# Nanobody design against the bacterial UPF0311 protein NSE01_35070

The target is the UPF0311 protein NSE01_35070: MDRRGLLGGLAAGGAALASGAGTAAAAEPPAGPRPVLVYTAVALLEERVSHGKTPYGERFRIPIIGGTFEGPEIRGRIVPGGADWQLLRADGYLELLADYFMETDDKVQIKVFNRGLIQTVPGPDGQRYAMTTPRFEAPLGKYGWLNQFIFAGTVAPGEGKVPSVRLSIYKLV

Starting nanobody, numbered sequentially along the chain: QLQLVESGGGLVQAGGSMRLSCAASRNILSYEMGWHRQAPGKQRELVAKISSFITAYADSVKGRFTISRDNTKNTVYLQMNSLKVEDTAVYYCAARLGKGEPPYWGQGTQVTVSS

Folding the sequences together gives this model.
Amino acid sequence: MDRRGLLGGLAAGGAALASGAGTAAAAEPPAGPRPVLVYTAVALLEERVSHGKTPYGERFRIPIIGGTFEGPEIRGRIVPGGADWQLLRADGYLELLADYFMETDDKVQIKVFNRGLIQTVPGPDGQRYAMTTPRFEAPLGKYGWLNQFIFAGTVAPGEGKVPSVRLSIYKLV
Amino acid sequence: QLQLVESGGGLVQAGGSMRLSCAASRNILSYEMGWHRQAPGKQRELVAKISSFITAYADSVKGRFTISRDNTKNTVYLQMNSLKVEDTAVYYCAARLGKGEPPYWGQGTQVTVSS
């Protein structure tokens, strides 16, 4: 049966039409997205460069000089020459915008735009929000599935003398 | 002018642990913070640094030392575990905005590791 009657009831009725819906159990939302790990990565960084304070926050740039990534269906290296364009907001959140290429072991180059948000001052419970949402531009073919999902990720500090970050990237299904 | 004051140094036996603190005179949110050390007869060397959350360590301390910061207290820490006699040095706190910017330095705190 067509659901067009529901739209008419919501628009016209105000309190009278909504009262029956208000006493029924609320409809459950669709099943939420489920993260499925795609790869982990270590990005190697050059020393950050300060570009000073702006009306939008304090601007930094971190050159990306290499790294590796590895997952069950994809692996390779991070191509040097990209950067993370960071904005430190007055509220202590750090906005990330990493713009770089990955190269697979079989030499396919994939563009990455990775936006993120990092809480630089821990919350009252000592926890720190640090999440990303990368977007990919993969050539048509073997890795084209990177163009067909929404992704989320985590970001954490790496270790070593060279500055680095560790990333875990998940497709949402 | 940003002022940095180190504390927590002293004498410790090899294999022991020690925590250094660096108190800043004003907000450090925008600064990359670091620890350097200078052993007798040697040049000052980077030990660890931290910007917002990105860290780096000298190879000689990786896995044994941890840098952290508390921006609400304007304080940076260096947790030193599994200390070796080779870790004996004056440890200096440093702050700078980024590459090519001149750093601010603390006065240093002596760490002595006895065998």
């Amino acid at each position: 049966m067509d659901r067009r009657g529901l739209l008419g009831g919501l628009a016209a009725g105000g309190a009278a039409l909504a009262s029956g819906a208000g006493t029924a159990a609320a409809a459950e939302p669709p099943a939420g997205p489920r993260p499925v790990l795609v790869y982990t990565a270590v990005a190697l960084l050059e020393e950050r460069v300060s570009h000073g304070k702006t009306p939008y926050g304090e601007r930094f740039r971190i050159p990306i000089i290499g790294g590796t990534f590895e997952g069950p269906e994809i692996r390779g290296r991070i191509v040097p020459g990209g950067a993370d364009w960071q904005l430190l907001r007055a509220d202590g959140y750090l906005e990330l915008l990493a713009d770089y290429f990955m190269e697979t072991d079989d030499k396919v180059q994939i563009k990455v735009f990775n936006r993120g948000l990092i809480q630089t001052v821990p919350g009252p419970d000592g926890q720190r929000y640090a999440m990303t949402t990368p977007r990919f531009e993969a050539p048509l073919g073997k890795y084209g599935w990177l163009n067909q999902f929404i992704f989320a990720g985590t970001v954490a500090p790496g270790e070593g003398k060279v500055p680095s970050v560790r990333l875990s990237i998940y497709k949402l299904v | 002018q940003l002022q940095l004051v180190e504390s927590g140094g002293g004498l410790v036996q090899a294999g022991g642990s020690m925590r250094l603190s660096c108190a800043a005179s004003r907000n450090i949110l925008s600064y990359e913070m670091g620890w350097h050390r200078q052993a007798p007869g040697k040049q000052r060397e980077l030990v660890a640094k931290i910007s917002s959350f990105i860290t780096a360590y000298a190879d000689s301390v990786k896995g044994r030392f941890t840098i952290s910061r508390d921006n609400t207290k304007n304080t940076v820490y260096l947790q030193m575990n599994s200390l070796k006699v080779e870790d004996t040095a004056v440890y200096y706190c440093a702050a700078r905005l980024g590459k090519g910017e001149p750093p601010y330095w603390g006065q240093g705190t002596q760490v002595t590791v006895s065998s």

All structures and changes in binding described here come from computation, not experiment.

## Step 1: tyrosine in place of Leu97

Tyrosine at this CDR3 position is predicted to weaken binding. Leu97 hydrogen-bonds to target Arg48 through its backbone. The variant cannot be placed reliably on the target, so its contacts offer no explanation. The starting design remains the baseline.

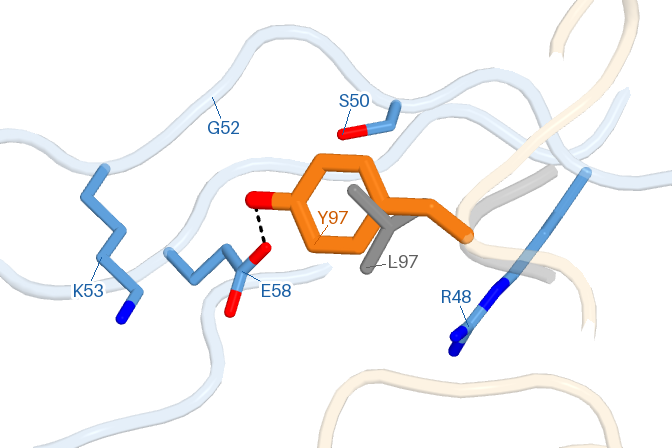
Tyrosine (orange) in place of Leu97 (gray), with target Arg48, Ser50 and Glu58 (blue). Each close-up shows one of several predicted models, with close polar atoms joined by dashes; only those that persist from model to model count as bonds in the text.

## Step 2: aspartate in place of Glu32

Shortening this CDR1 acid ranks better, and the variant becomes the baseline. Both acids sit near the like-charged target Glu47, but aspartate also forms a salt bridge with target Arg48, which probably offsets some of the repulsion.

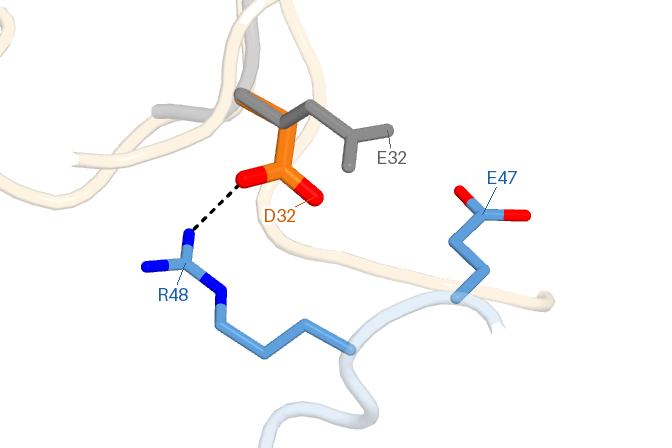
Aspartate in place of Glu32, with target Glu47 and Arg48.

## Step 3: threonine in place of Phe53

The predicted effect of this CDR2 mutation is strongly negative. Phenylalanine rests on a hydrophobic target patch of Ile118, Val155, Ala156, Pro157 and Val165, which threonine only grazes. Neighbouring binder Ile54 also loses its contact with target Val165. Threonine seems too small and polar to cover this surface.

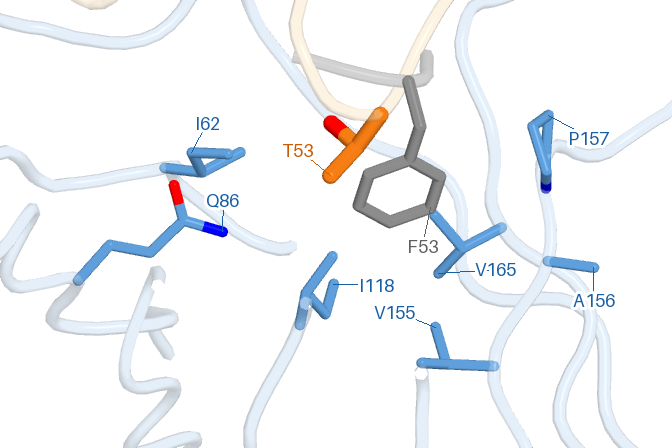
Threonine in place of Phe53, with target Ile118, Val155, Pro157 and Val165.

## Step 4: isoleucine in place of Leu29, serine in place of Asp32

This CDR1 pair comes out ahead in the prediction, and both mutations enter the baseline. Ile29 packs against target Leu88, which leucine only brushes in the preceding design. Ser32 trades the salt bridge with target Arg48 for a hydrogen bond and removes the negative charge beside target Glu47. Binder Ser52 also gains a bond to that arginine. Closer packing, less repulsion or both could account for the gain.

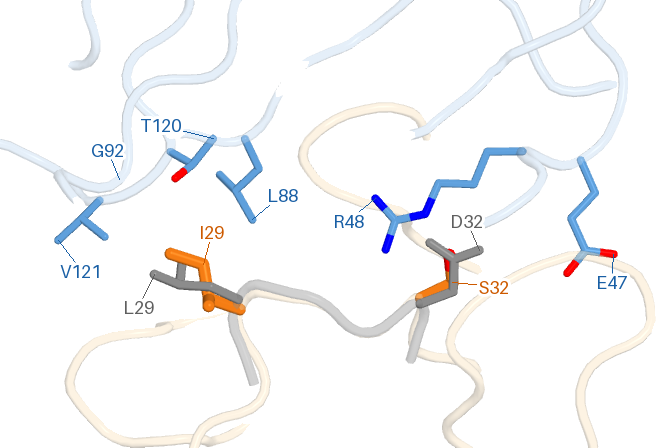
Isoleucine in place of Leu29 and serine in place of Asp32, with target Glu47, Arg48 and Leu88.

## Step 5: isoleucine in place of Phe53, tyrosine in place of Leu97

Together these rank worse than the baseline. Ile53 stays on the hydrophobic patch but lacks the ring's contact with target Leu94. Tyr97 packs against and hydrogen-bonds to target Ser50 and Glu58, while binder Ser32 and Ser52 lose their bonds to target Arg48. The losses may outweigh the new contacts.

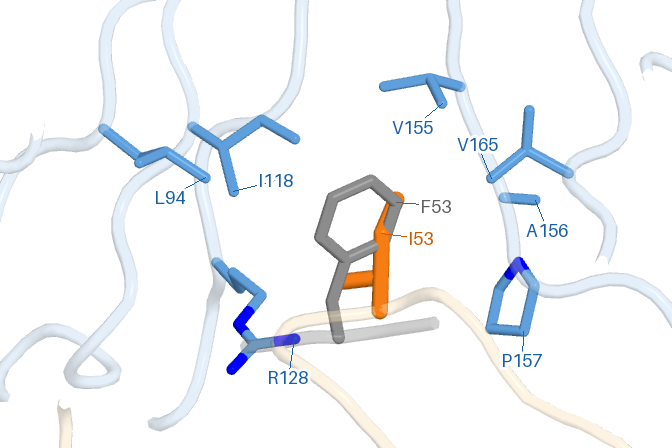
Isoleucine in place of Phe53, with target Leu94, Ile118, Arg128 and Val165.

## Step 6: isoleucine in place of Phe53

On its own, this mutation is predicted to weaken binding. Isoleucine keeps target Ile118 and Val155 and adds Ala156, but gives up Leu94 and Val165. In this setting, the branched side chain appears to span the patch less well than the broad ring.

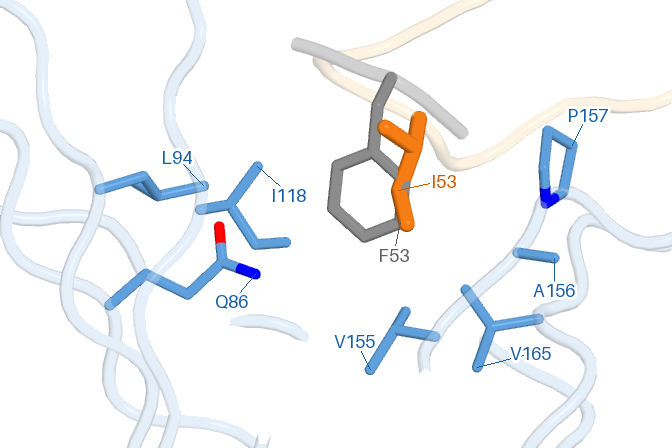
Isoleucine in place of Phe53, with target Leu94, Ile118, Val155 and Ala156.

## Step 7: tyrosine in place of Leu97, serine in place of Gly98

The two CDR3 mutations leave predicted binding about unchanged, and the baseline stands. Tyr97 again engages target Ser50 and Glu58. Where glycine makes little contact, Ser98 lies against target Ser50 and bonds to its backbone, and binder Lys99 gains a salt bridge with target Glu46. These gains seem to be cancelled by losses, including the bonds from binder Ser32 and Ser52 to target Arg48.

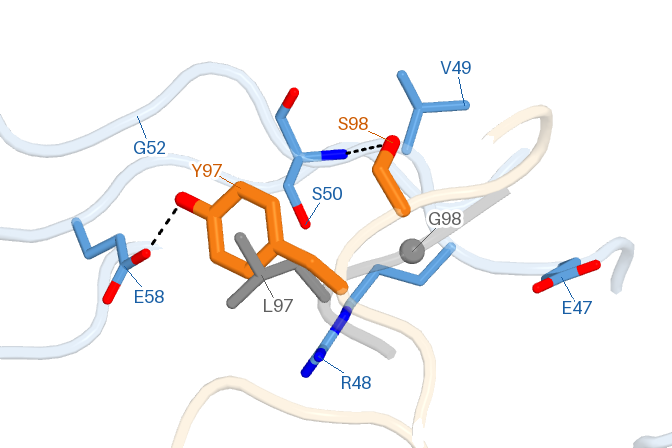
Tyrosine in place of Leu97 and serine in place of Gly98, with target Arg48, Ser50 and Glu58.

## Step 8: glycine in place of Ser30, threonine in place of Ala56, lysine in place of Arg96, serine in place of Gly98

This combination falls far behind in the prediction. Gly30 has no hydroxyl to bond with target Glu58, and binder Ile54 and Thr55 lose contacts with target Leu45 and Gly158, respectively. Lys96 preserves the salt bridge to target Glu47, while Thr56 and Ser98 add packing. The missing hydroxyl is one plausible cause, but no mutation is isolated.

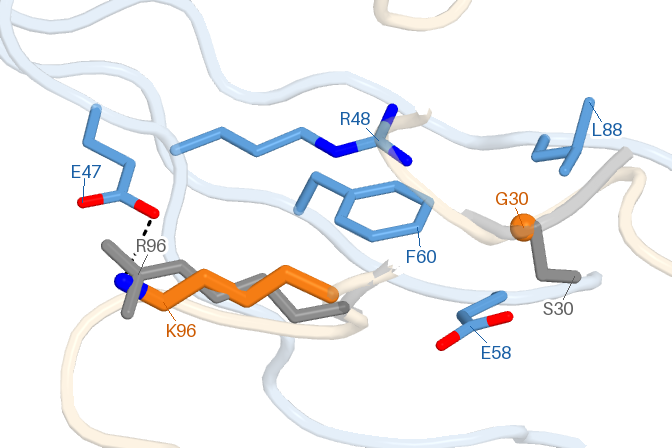
Glycine in place of Ser30 and lysine in place of Arg96, with target Glu47, Arg48 and Glu58.

## Step 9: glycine in place of Ser30, aspartate in place of Tyr57

The pair is predicted to weaken binding greatly. In the baseline, Ser30 bonds to target Arg48 and Glu58, and Tyr57 pairs its backbone with target Gly160 and Lys161. The variant has no dependable modelled arrangement, so the cause stays open.

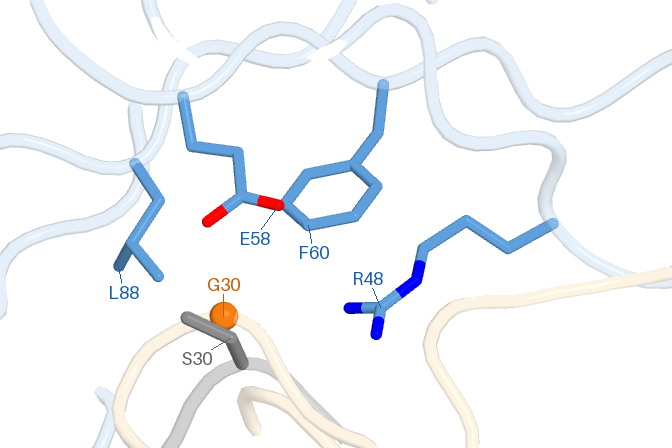
Glycine in place of Ser30, with target Arg48, Glu58, Phe60 and Leu88.

## Step 10: methionine in place of Ile29, glutamine in place of both Ser30 and Ile54, phenylalanine in place of Tyr57

These mutations rank far worse, and the nanobody sits differently on the target. Met29 leaves target Leu88 for Thr120, Pro122 and Arg128, and Gln30 lacks serine's bond to target Glu58. Gln54 keeps target Pro163 but loses Leu45 and Val165, as might be expected of a polar group on a hydrophobic surface. Phe57 makes no lasting contact. With the whole binder shifted, individual effects cannot be separated.

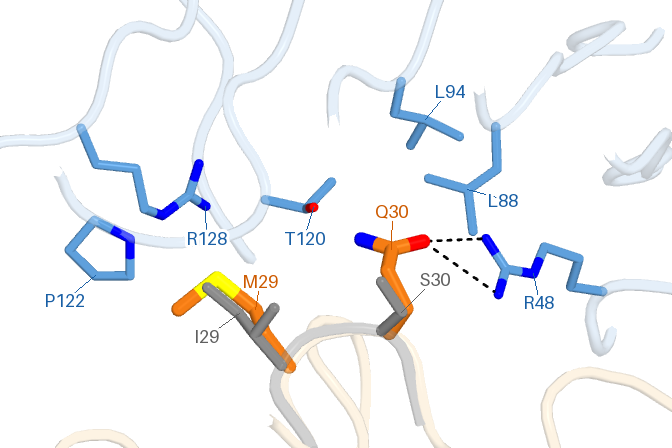
Glutamine in place of Ser30 and methionine in place of Ile29, with the old binder overlaid on the new pose and target Arg48, Leu88, Thr120 and Arg128 shown.

## Step 11: tyrosine in place of Leu97

Tried alone on the current baseline, tyrosine has a negative predicted effect. It exchanges leucine's backbone bond to target Arg48 for contacts with target Ser50 and Glu58, and binder Ser32 and Ser52 again release the arginine. Comparison with the neutral result of step 7 suggests that Ser98 compensates for the cost of Tyr97.

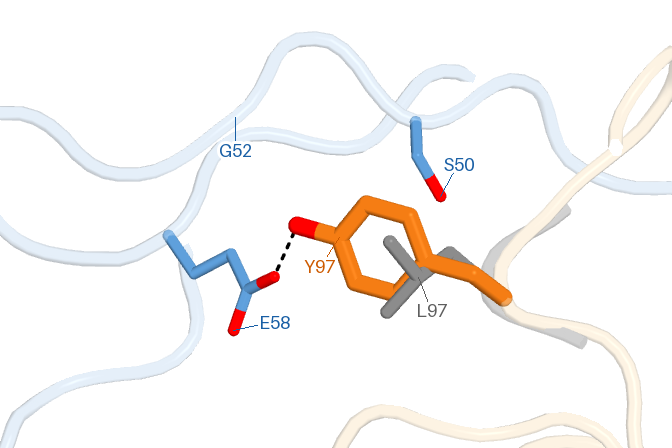
Tyrosine in place of Leu97, with target Ser50, Gly52 and Glu58.

## Step 12: lysine in place of Phe53

Lysine here comes out far behind in the prediction. No reliable complex emerges, so its contacts are unknown. Phenylalanine lies among target Leu94, Ile118, Val155 and Val165, where burying a charge would probably be costly.

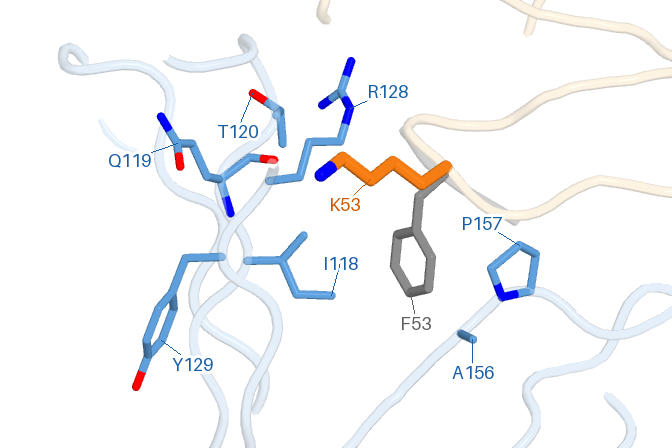
Lysine in place of Phe53, overlaid on the earlier design's pose, with target Ile118, Arg128, Ala156 and Pro157.

## Step 13: glutamine in place of Ser32, threonine in place of Ile54, tyrosine in place of Arg96, asparagine in place of Lys99

The predicted effect is large and negative, and the variant's placement is uncertain. The mutations remove two positive charges near target Glu47, alter a hydrogen-bond partner of target Arg48, and put a smaller, polar residue where Ile54 meets target Leu45, Pro163 and Val165. Any of these could contribute.

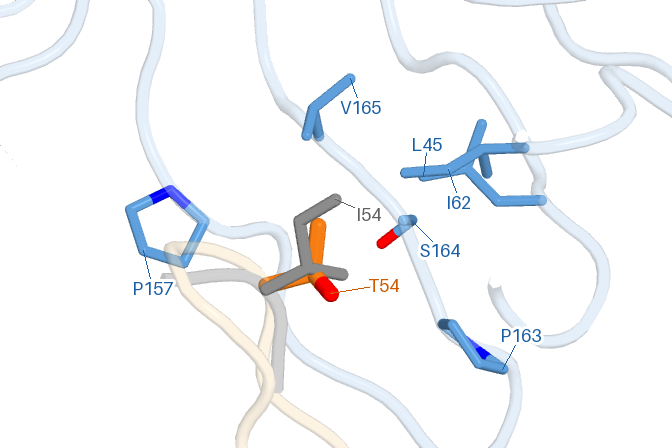
Threonine in place of Ile54, with target Leu45, Ile62, Pro163 and Val165.

## Step 14: leucine in place of Ile29, lysine in place of Ser30, glutamate in place of Ser52, glutamine in place of Thr55

This set ranks far worse than the baseline. Lys30 forms a salt bridge with target Glu58 but also approaches the like-charged target Lys53. Glu52 and Gln55 make only glancing contact, without their predecessors' hydrogen bonds to target Arg48 and Gly158. The longer side chains may fit poorly where short ones can bond at close range.

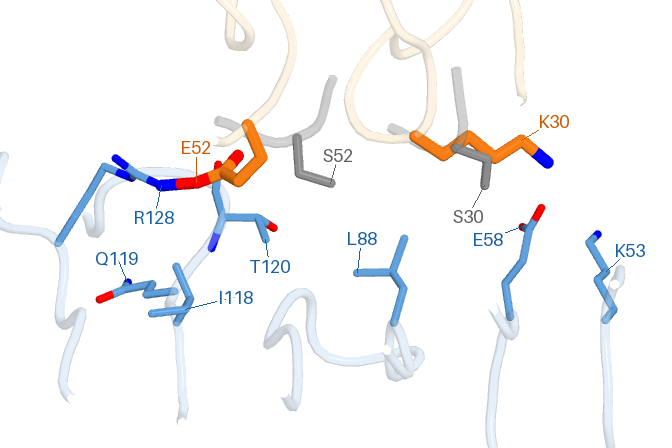
Lysine in place of Ser30 and glutamate in place of Ser52, with target Lys53, Glu58 and Arg128.

## Step 15: aspartate in place of Tyr31, tyrosine in place of Lys99

Binding is predicted to weaken sharply with this pair, and no trustworthy arrangement is found. In the baseline, Tyr31 only skims target Arg48, while Lys99 lies against target Glu47 and makes backbone bonds to both residues. Adding an acid and removing a base near target Glu46 and Glu47 may be unfavourable, though there are no new contacts to confirm it.

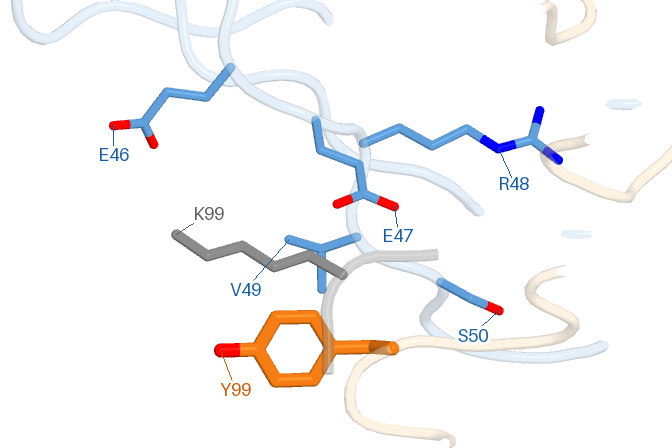
Tyrosine in place of Lys99, overlaid on the earlier design's pose, with target Glu46, Glu47 and Arg48.

## Step 16: alanine in place of Ser51, isoleucine in place of Phe53, tyrosine in place of Leu97, serine in place of Gly98

This combination is predicted to strengthen binding, and all four mutations enter the baseline. Ala51 largely withdraws from target Arg48, against which serine packs. Ile53 covers target Ile118, Val155, Ala156 and Val165. Tyr97 and Ser98 both engage target Ser50, with the tyrosine also reaching target Glu58. Binder Ile29, Lys49 and Ile54 gain packing against target Thr120, Pro163 and Ile62, respectively.

Binder Ser32 and Ser52 lose their bonds to target Arg48 here too, so that loss alone cannot explain the earlier setbacks. Ala51 may let CDR2 and CDR3 settle together, but it is never tested separately, and the gain belongs to the group.

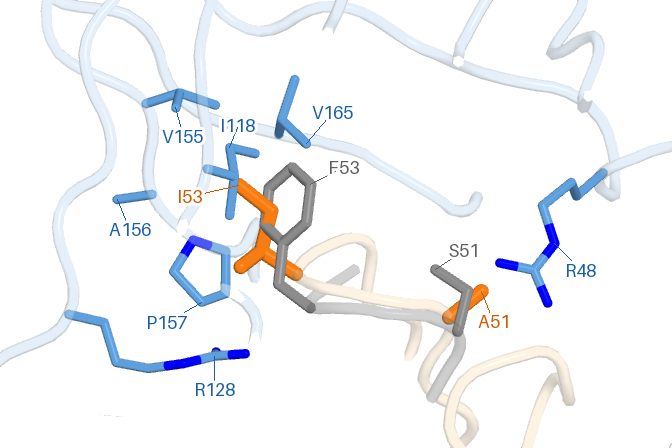
Isoleucine in place of Phe53 and alanine in place of Ser51, with target Arg48, Ile118, Val155 and Val165.

## The resulting design and what the target favors

The best design is that of step 16, which ranks far better than the start and has a confidently predicted interface. It carries Ile29 and Ser32 from step 4, plus Ala51, Ile53, Tyr97 and Ser98.

Final sequence: QLQLVESGGGLVQAGGSMRLSCAASRNIISYSMGWHRQAPGKQRELVAKIASIITAYADSVKGRFTISRDNTKNTVYLQMNSLKVEDTAVYYCAARYSKGEPPYWGQGTQVTVSS

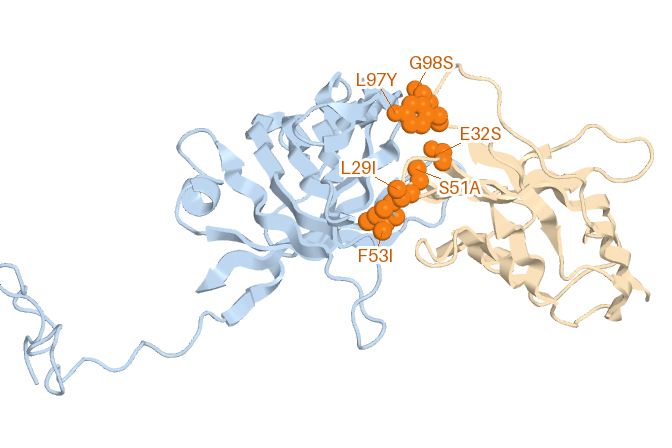
The whole final complex, with the target pale blue, the binder pale orange and side chains that differ from the start as orange spheres.

In CDR2, the predictions favor hydrophobic side chains at positions 53 and 54, covering target Leu45, Ile62, Ile118, Val155 and Val165. Phenylalanine at 53 is preferred in a direct comparison, and isoleucine comes out ahead only alongside Ala51, Tyr97 and Ser98. Next to this core, binder Thr55 and Tyr57 hydrogen-bond to the target backbone at Gly158, Gly160 and Ser164.

In CDR1, they favor Ile29 against target Leu88, Ser30 bonding to target Arg48 and Glu58, and a small, neutral residue at 32. In CDR3, they favor positive charges at 96 and 99 for target Glu47 and Glu46, and Tyr97 paired with Ser98 along target Ser50.

The predictions argue most directly against polar or charged residues at binder position 53, and against Ile53 or Tyr97 introduced alone. Polar residues at 54 and replacements of Ser30 or Lys99 also look risky, although that evidence comes only from combined mutations. Added contacts do not by themselves improve predicted binding, so mutations in CDR2 and CDR3 are best judged together.